The target is an AlpA family phage regulatory protein from Azospirillum doebereinerae. The site of interest combines a largely hydrophobic patch, spread over helices and loops, with a border of charged and polar side chains. The binder is an antibody Fv of 241 residues.

Target sequence: MRFLRIDEVLAVVPVSKATLYRMINRKEFPPPCRIGASSMWPASDLREWANGVKRKRLFNDAEDFI

Starting design: VH: QVQLVQSGAEVKKPGSSVKVSCKASGGTFNVYIISWVRQAPGQGLEWMGWINTVLIRTNYAQKFQGRVIITADESSNTAYMELNSLKSEDTAVYYCAKNKLRSVSDDSDYHYIILDIWGQGTMVTVSS VL: DIVLTQTPLSLPVSLGDQASISCRSSQSLVNSNGYTFLHWYLQKPGQSPKLLIYKVSDRFSGVPDRFSGSGSGTDFTLKISRVEAEDLGVYFCSQHLSLYTITFGAGTKLELK

A model of the two together, with the target as the first chain:
């Protein structure tokens, strides 16, 4: 199983760090696992999240994510 | 620094298919978002599509819908572009390019498609 | 699709000249949150394209400060304050107001007189 650091998550999810943690607090994004001192996300959690989110166009009136 | 190394030149007949590879090497980070862009001889740049290799998602330019397949093998850091039903006007150099990583301090809630590293290009010639 | 129109298509210069390249978009490249999705690339003879300027005006790492980008909405400009031999090649603007529709301008060839 591949785990992603915060910088890797922000490379593939179209939000700022602040927005990501706000989404986590609102239970709109999976929380990290703790691996030692590090917060990391399983790639499968990101795929599951992405599959459960309706796609919207990013520009002019809609959120869009990859 | 990451480098993108593409497969070698190909000569194809009309109606056949080509599959071009793009391997990321020379760094520690994985391939995340890869775009494919082509350039016919003496012409400009034409975007074909991109793949998000973490979410396993693709988007294709409308012109190539139904003819292009972009895939990736995460374990080998390699992306692939397959173009089917080749015609003479598909003769071009095919580039892969990776998306620039956003800074963790970037406060925007949007991605940019900013192609910061490009492969060397793969010449595909389609002739009868 | 959003069309990017570059002018001129060919720009003959002498070394040391100031050069100015225009990119005009068929519709605004600014989203509802004020972000602008316009970038510039340089393709030197026989080479792959290279990123030059992103987000209208941000110079990529290693790009000299003689390059500057400006503009808003539909009208964008790339300027070179003093052209050097290494600046010769084809300049492309690019937009992606939608992440599903990326287009390039036709290019401006910067070449010696």
């Amino acid at each position: 199983m591949r785990f992603l650091r915060i910088d890797e998550v922000l490379a593939v999810v179209p939000v700022s760090k602040a927005t990501l943690y706000r989404m986590i607090n609102r239970k709109e994004f999976p929380p990290p696992c703790r691996i030692g001192a590090s917060s990391m996300w399983p790639a499968s959690d990101l795929r599951e999240w992405a599959n459960g989110v309706k796609r919207k166009r990013l520009f002019n009136d809609a959120e869009d994510f990859i | 620094q990451v480098q993108l190394v593409q497969s070698g030149a190909e000569v194809k007949k009309p109606g056949s298919s080509v599959k071009v590879s793009c391997k990321a090497s020379g760094g520690t980070f994985n391939v995340y978002i890869i775009s494919w862009v082509r350039q016919a001889p003496g012409q400009g740049l034409e975007w074909m599509g991109w793949i998000n290799t973490v979410l396993i998602r693709t988007n294709y330019a409308q012109k190539f819908q139904g003819r292009v397949i972009i895939t990736a093998d995460e374990s080998s850091n390699t992306a692939y572009m397959e173009l089917n039903s080749l015609k003479s006007e598909d003769t071009a150099v095919y580039y892969c390019a990776k998306n620039k990583l956003r800074s963790v301090s970037d406060d925007s809630d949007y991605h940019y498609i900013i192609l910061d590293i490009w492969g060397q290009g793969t010449m595909v010639t389609v002739s009868s | 699709d959003i069309v990017l129109t570059q002018t001129p298509l060919s720009l003959p210069v002498s070394l040391g000249d100031q050069a100015s390249i225009s990119c005009r978009s068929s519709q605004s490249l600014v989203n509802s949150n004020g972000y602008t999705f316009l970038h510039w690339y340089l393709q030197k003879p026989g080479q792959s394209p290279k990123l030059l300027i992103y987000k209208v005006s941000d110079r990529f790492s290693g790009v000299p400060d003689r390059f500057s980008g400006s503009g808003s909405g539909t009208d964008f400009t790339l300027k070179i304050s003093r052209v050097e031999a290494e600046d010769l090649g084809v300049y492309f603007c690019s937009q992606h107001l939608s992440l599903y529709t990326i287009t390039f301008g036709a290019g401006t060839k910067l070449e010696l007189k």

Binder residues carry the prefix H: or L: for the heavy or light chain, and target residues have none. Numbering is sequential along each chain, not an antibody scheme. Every structure and change in binding described here is predicted, not measured.

At the start, CDR-H2 covers Leu4, Val12, Leu46 and Ala50, while CDR-H3 reaches the stretch from Pro14 to Thr19. Framework residue H:Glu74 forms salt bridges with Arg2 and Arg47. Each trial modifies the current lead, initially this design, and its substitutions are kept only if they improve on it.

Trial 1, H:V54W + H:V104Y, is strongly disfavored by the calculation. In the current lead, H:Val54 of CDR-H2 nestles against Leu4 and Val12, and H:Val104 of CDR-H3 rests on Asp7 and Leu10. The variant cannot be placed reliably on the target. One or both aromatic rings may be too large for the space a valine occupies.

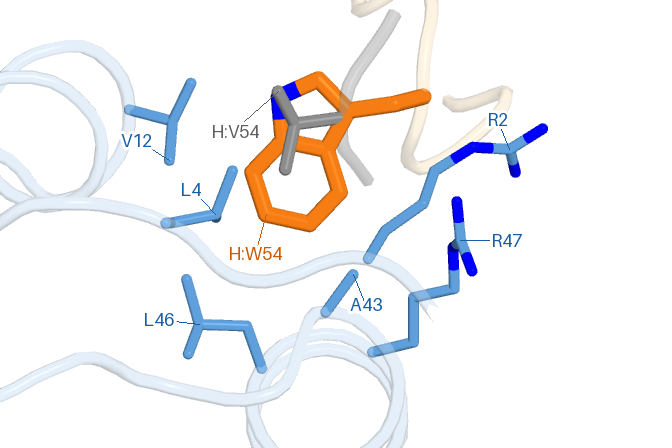
H:V54W near Leu4, Val12, Leu46 and Arg47, with the old side chain gray, the new one orange and target residues blue. In every panel, a dashed line is a polar contact in that particular model; a bond that most other predictions lack is treated as absent in the text.

Trial 2 makes H:D106Y + H:S108T in CDR-H3 and underperforms in silico. The tyrosine only grazes Ser16 and Lys17, and the threonine keeps the serine's backbone hydrogen bond with Ser16. Neighboring H:Asp109 loses its hydrogen bond and packing with Thr19, which may outweigh new contacts elsewhere with Arg2 and Leu10.

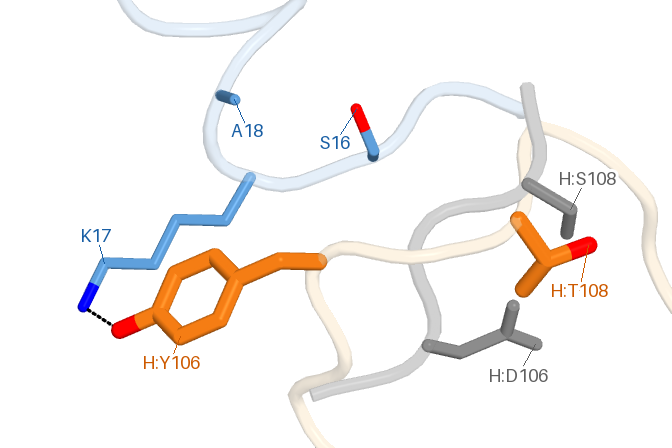
H:D106Y + H:S108T beside Ser16, Lys17 and Ala18.

In trial 3, H:T53Y + H:D109Y is computed to be unfavorable. Position H:53 in CDR-H2 stays peripheral. H:Asp109 hydrogen bonds to Ser16 and Thr19, whereas the tyrosine merely lies against Val15 and Ser16, and the backbone bond from H:Ser108 also disappears. A small carboxylate probably suits this cluster of hydroxyl and backbone groups better than a ring does.

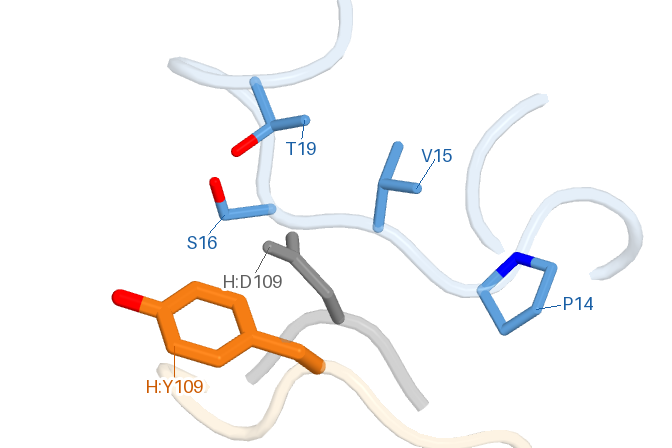
H:D109Y with Pro14, Val15, Ser16 and Thr19.

With H:D106Y + L:S32Y in trial 4, the modelled interface deteriorates. Neither tyrosine, in CDR-H3 or CDR-L1, finds a lasting partner, and packing on Leu10 and Thr19 is lost elsewhere. Both trials containing H:D106Y loosen the contact between H:Asp109 and Thr19, suggesting an indirect effect on the loop, though neither tests it alone.

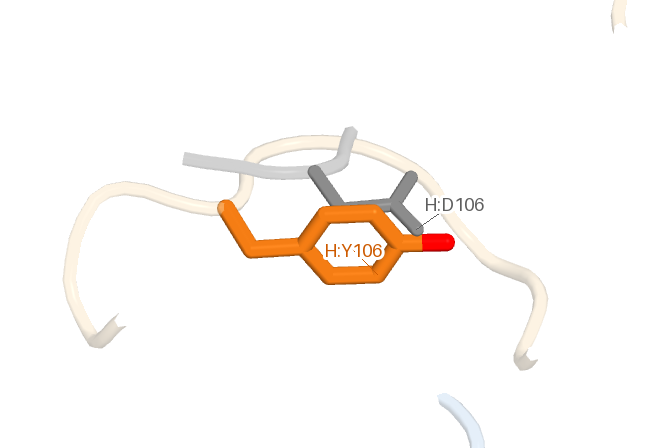
H:D106Y, with no target residue near enough to be drawn.

Trial 5, H:Y32T + H:N52P, leaves predicted binding about the same. H:Tyr32 in CDR-H1 only brushes Val12 in this pose, so threonine has little to lose. In CDR-H2, proline keeps the asparagine's contact with Ile66 but not with Val12. H:Ile56 moves onto Val12 and Leu46, and the backbone bond to Arg47 passes from H:Val54 to H:Leu55, so gains and losses appear to cancel.

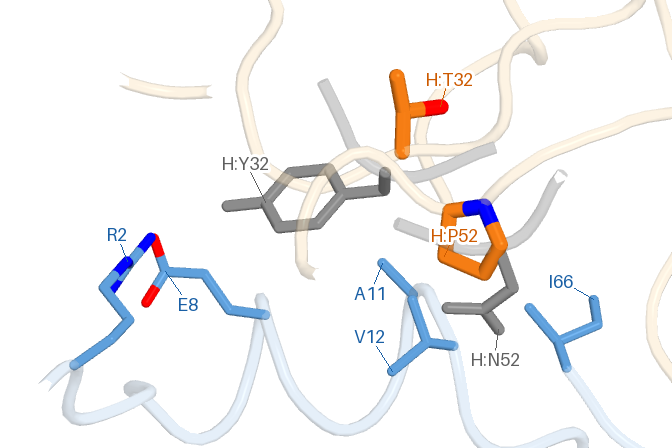
H:Y32T + H:N52P among Arg2, Glu8, Val12 and Ile66.

Trial 6 brings H:R57M + L:H96S, and the calculation is essentially indifferent. H:Arg57 in CDR-H2 hydrogen bonds to Asn51 and the Ala50 backbone. Methionine exchanges those bonds for packing on Ala50 and Lys54 while keeping Ile66, plausibly an even trade. Position L:96 in CDR-L3 has no stable contact either way.

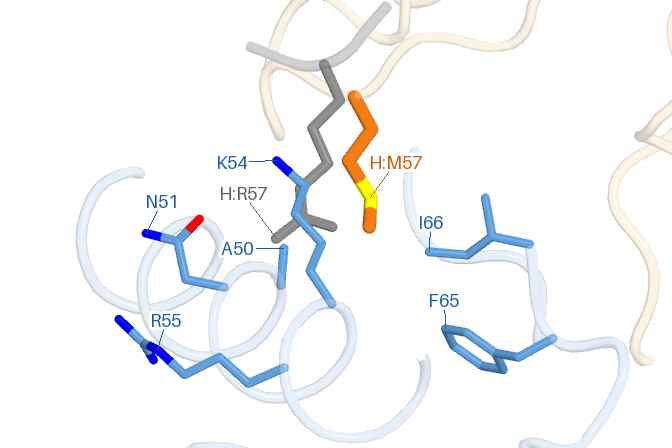
H:R57M with Ala50, Asn51, Lys54 and Ile66.

Trial 7, H:I56E + H:K100L, outperforms the current lead in silico. Where H:Ile56 of CDR-H2 scarcely reaches Arg47, glutamate lies along it and forms a salt bridge, a natural match for this basic edge. Position H:100 in CDR-H3 makes no steady contact as lysine or leucine. The pose also shifts: H:Tyr32 engages Arg2 and H:Leu101 settles on Val12, while H:Arg102 and H:Val104 give up contacts. The salt bridge is the most visible explanation, but the leucine could contribute by reshaping its loop. Both substitutions are carried forward.

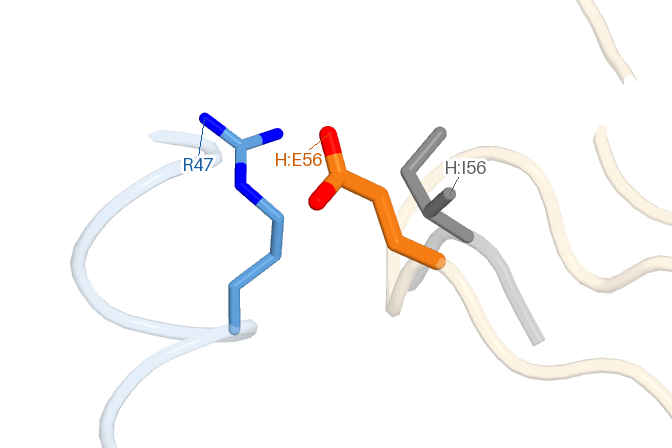
H:I56E next to Arg47.

In trial 8, H:N30Q + H:D107E is disfavored by the calculation. Each side chain keeps its chemistry and grows by one methylene. In CDR-H1, glutamine only skims Arg2, where asparagine packs against it. In CDR-H3, glutamate loses the aspartate's hydrogen bond to the Lys17 backbone. The bond from H:Tyr32 to Arg2 goes too. Length seems to matter at one or both positions.

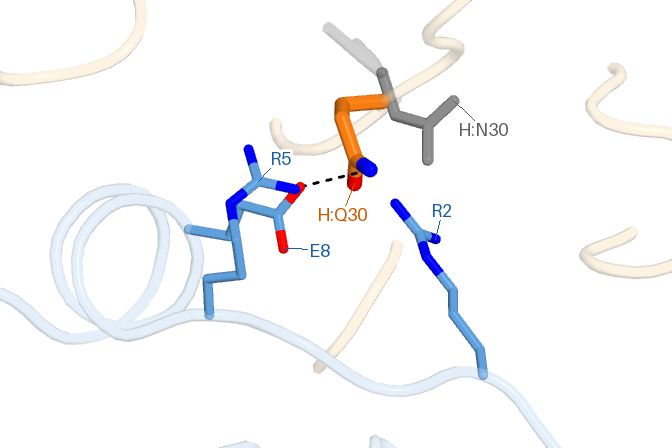
H:N30Q near Arg2, Arg5 and Glu8.

Trial 9 tests H:W50F + H:R57G in CDR-H2, and the modelled interface deteriorates. Phenylalanine loses the tryptophan's light touch on Phe65. Glycine removes a positive charge close to Lys54, but also the arginine's hydrogen bond and packing with Ala50, and H:Tyr32 lets go of Arg2. Given that methionine is tolerated in trial 6, H:57 may need reach more than charge.

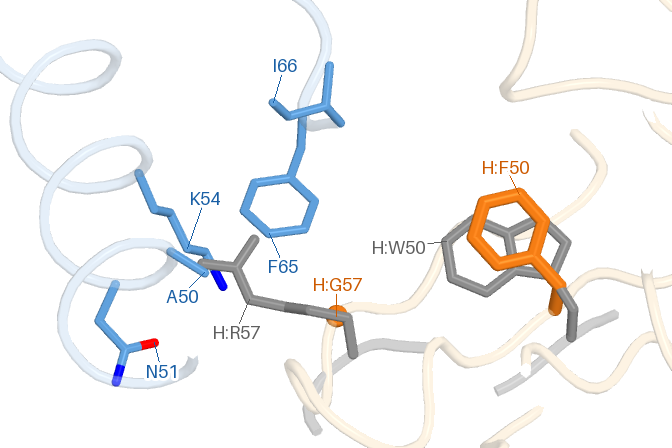
H:W50F + H:R57G with Ala50, Asn51, Lys54 and Phe65.

The CDR-H3 pair H:S108I + H:D109S underperforms in silico in trial 10. Isoleucine gains a backbone hydrogen bond with Ser16, but serine at H:109 keeps none of the aspartate's bonds to Ser16 and Thr19. Some packing on Val12 is lost as well. A larger and a smaller replacement have now both broken this network, which points to a preference for aspartate.

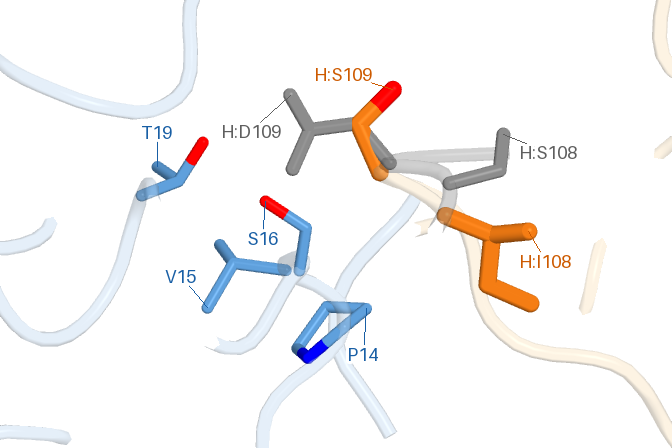
H:S108I + H:D109S beside Pro14, Val15, Ser16 and Thr19.

Trial 11, H:H111Y + L:L99F, is computed to be roughly neutral. In CDR-H3, tyrosine retains the histidine's contact with Pro14 but drops Val15. In CDR-L3, phenylalanine meets Phe65 where leucine meets Pro14. The pose shifts, restoring contacts from H:Arg102 and H:Val104 while pulling H:Leu101 off Val12 and Pro14. This looks like a comparable alternative fit, and it is not kept.

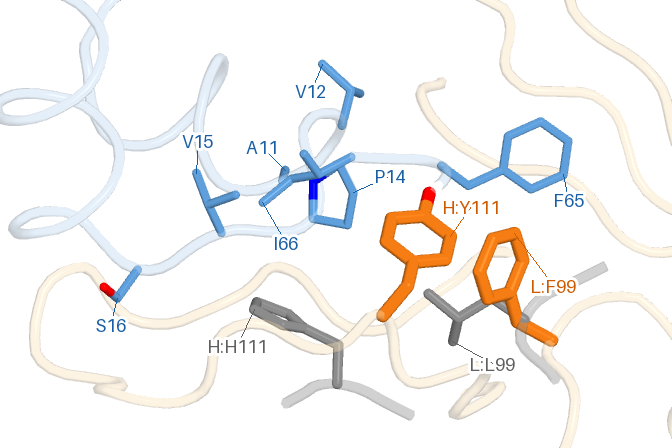
H:H111Y + L:L99F around Val12, Pro14, Val15 and Phe65.

With H:V54A + L:S98E in trial 12, the modelled interface deteriorates sharply. H:Val54 touches Leu4, Val12 and Leu46, whereas alanine reaches only Val12, and H:Tyr32 loses its hydrogen bonds to Arg2 and Glu8. Position L:98 in CDR-L3 holds no contact before or after. An underfilled hydrophobic pocket is the likeliest cause, although the added charge cannot be excluded.

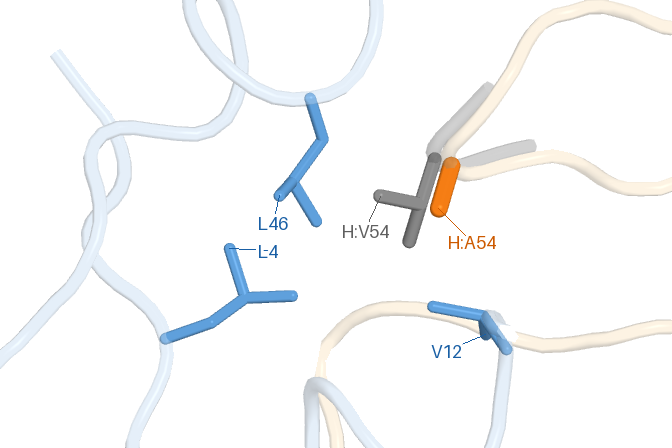
H:V54A with Leu4, Val12 and Leu46.

Trial 13, H:Y32S + H:D107G, is computed to be highly unfavorable. In the current lead, H:Tyr32 lies against Arg2, Glu8 and Val12 and hydrogen bonds to the first two. Serine does none of this. Glycine at H:107 forfeits the bond to the Lys17 backbone, and the pose shifts, taking H:Leu101 off Val12 and Pro14. The contrast with trial 5 suggests that the tyrosine matters once the pose gives it partners.

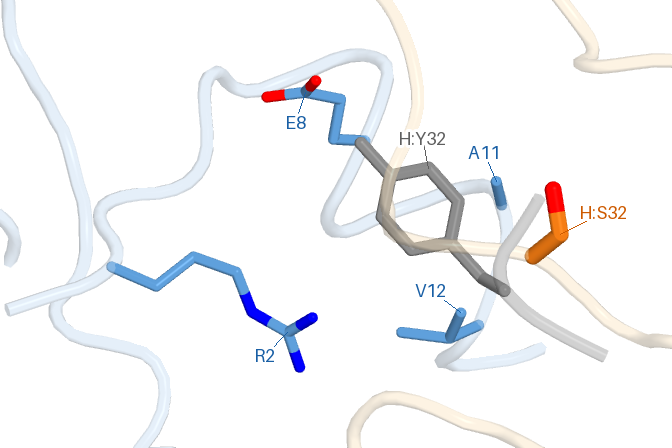
H:Y32S near Arg2, Glu8, Ala11 and Val12.

In trial 14, H:F29I + L:L99V underperforms by a wide margin in silico. Position H:29 in CDR-H1 has no stable target contact with either side chain. The shorter valine at L:99 leaves Pro14 for Glu63, a poorer partner for a nonpolar group, and H:Tyr32 loses its bonds to Arg2 and Glu8. Either substitution could be responsible.

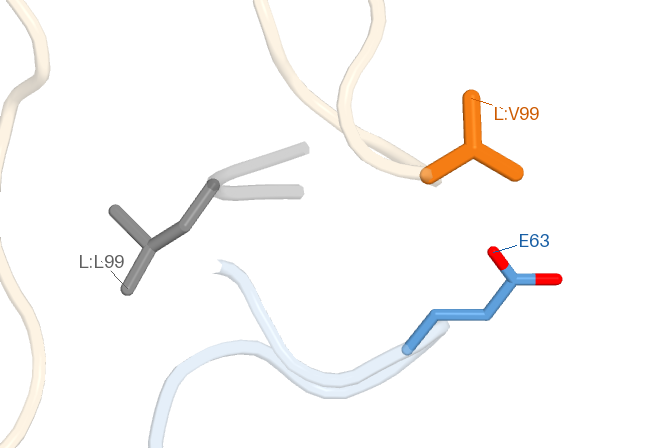
L:L99V beside Glu63, with the old binder laid onto the new pose.

Trial 15 makes H:F29S + H:I34F in CDR-H1 and is favored by the calculation. Neither position holds a target contact before or after, and the only difference elsewhere is that H:Ile33 leaves Val12. The contacts do not explain this result, though a change in how the loop is supported is possible. The variant becomes the current lead.

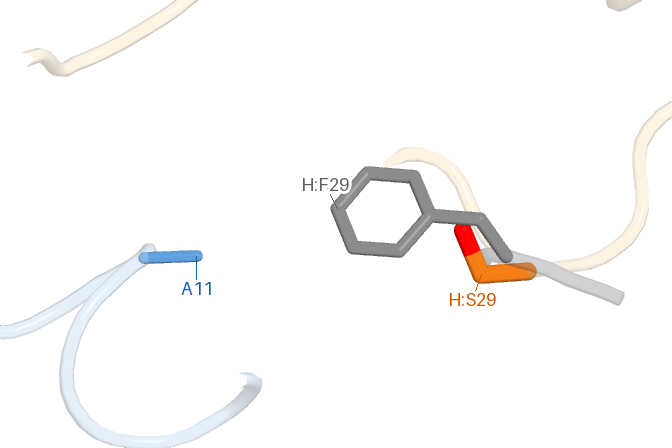
H:F29S with Ala11.

Trial 16, H:V54L + H:L101I, is heavily disfavored by the calculation. Leucine at H:54 keeps the valine's contacts and adds Ala43. In CDR-H3, H:Leu101 spans Val12, Pro14 and Phe65, but isoleucine retains only Phe65. Branching closer to the backbone may spoil that fit, or the larger residue at H:54 may crowd its pocket. The trial cannot separate the two.

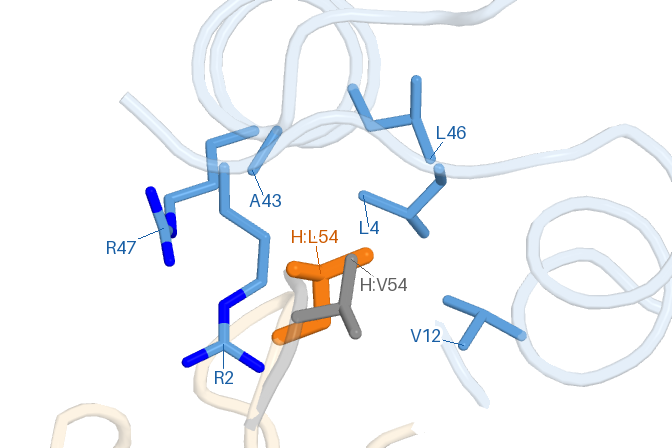
H:V54L among Leu4, Val12, Ala43, Leu46 and Arg47.

The best design overall comes from trial 15 and carries H:F29S + H:I34F + H:I56E + H:K100L. It far outperforms the starting design in silico, and its interface is predicted with moderate confidence.

Final design: VH: QVQLVQSGAEVKKPGSSVKVSCKASGGTSNVYIFSWVRQAPGQGLEWMGWINTVLERTNYAQKFQGRVIITADESSNTAYMELNSLKSEDTAVYYCAKNLLRSVSDDSDYHYIILDIWGQGTMVTVSS VL: DIVLTQTPLSLPVSLGDQASISCRSSQSLVNSNGYTFLHWYLQKPGQSPKLLIYKVSDRFSGVPDRFSGSGSGTDFTLKISRVEAEDLGVYFCSQHLSLYTITFGAGTKLELK

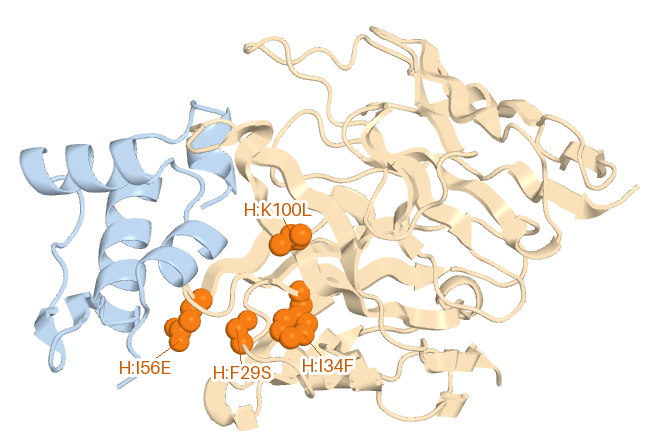
The final complex, with the target pale blue, the binder pale orange and side chains that differ from the start as orange spheres.

Against this target, the predictions favor a closely fitted hydrophobic center: valine at H:54 against Leu4, Val12 and Leu46, leucine at H:55 on Leu46 and Ala50, and leucine at H:101 across Val12, Pro14 and Phe65. Beside them, L:99 accommodates leucine or phenylalanine. Around the edge they favor matched polar groups, with tyrosine at H:32 against Arg2 and Glu8, glutamates at H:56 and H:74 facing Arg47 and Arg2, and aspartate at H:109 for Ser16 and Thr19. A long side chain at H:57 reaches Ala50. Positions off the contact surface also deserve attention, since three of the four retained substitutions sit there.

Because the substitutions come in pairs, lessons about single positions remain inferences. With that limit, the predictions argue against resizing H:Val54, changing the branching of H:Leu101, replacing H:Asp109, or trimming H:Arg57, L:Leu99 or an engaged H:Tyr32. Extra tyrosines along CDR-H3 bring no computed gain in any pairing tried.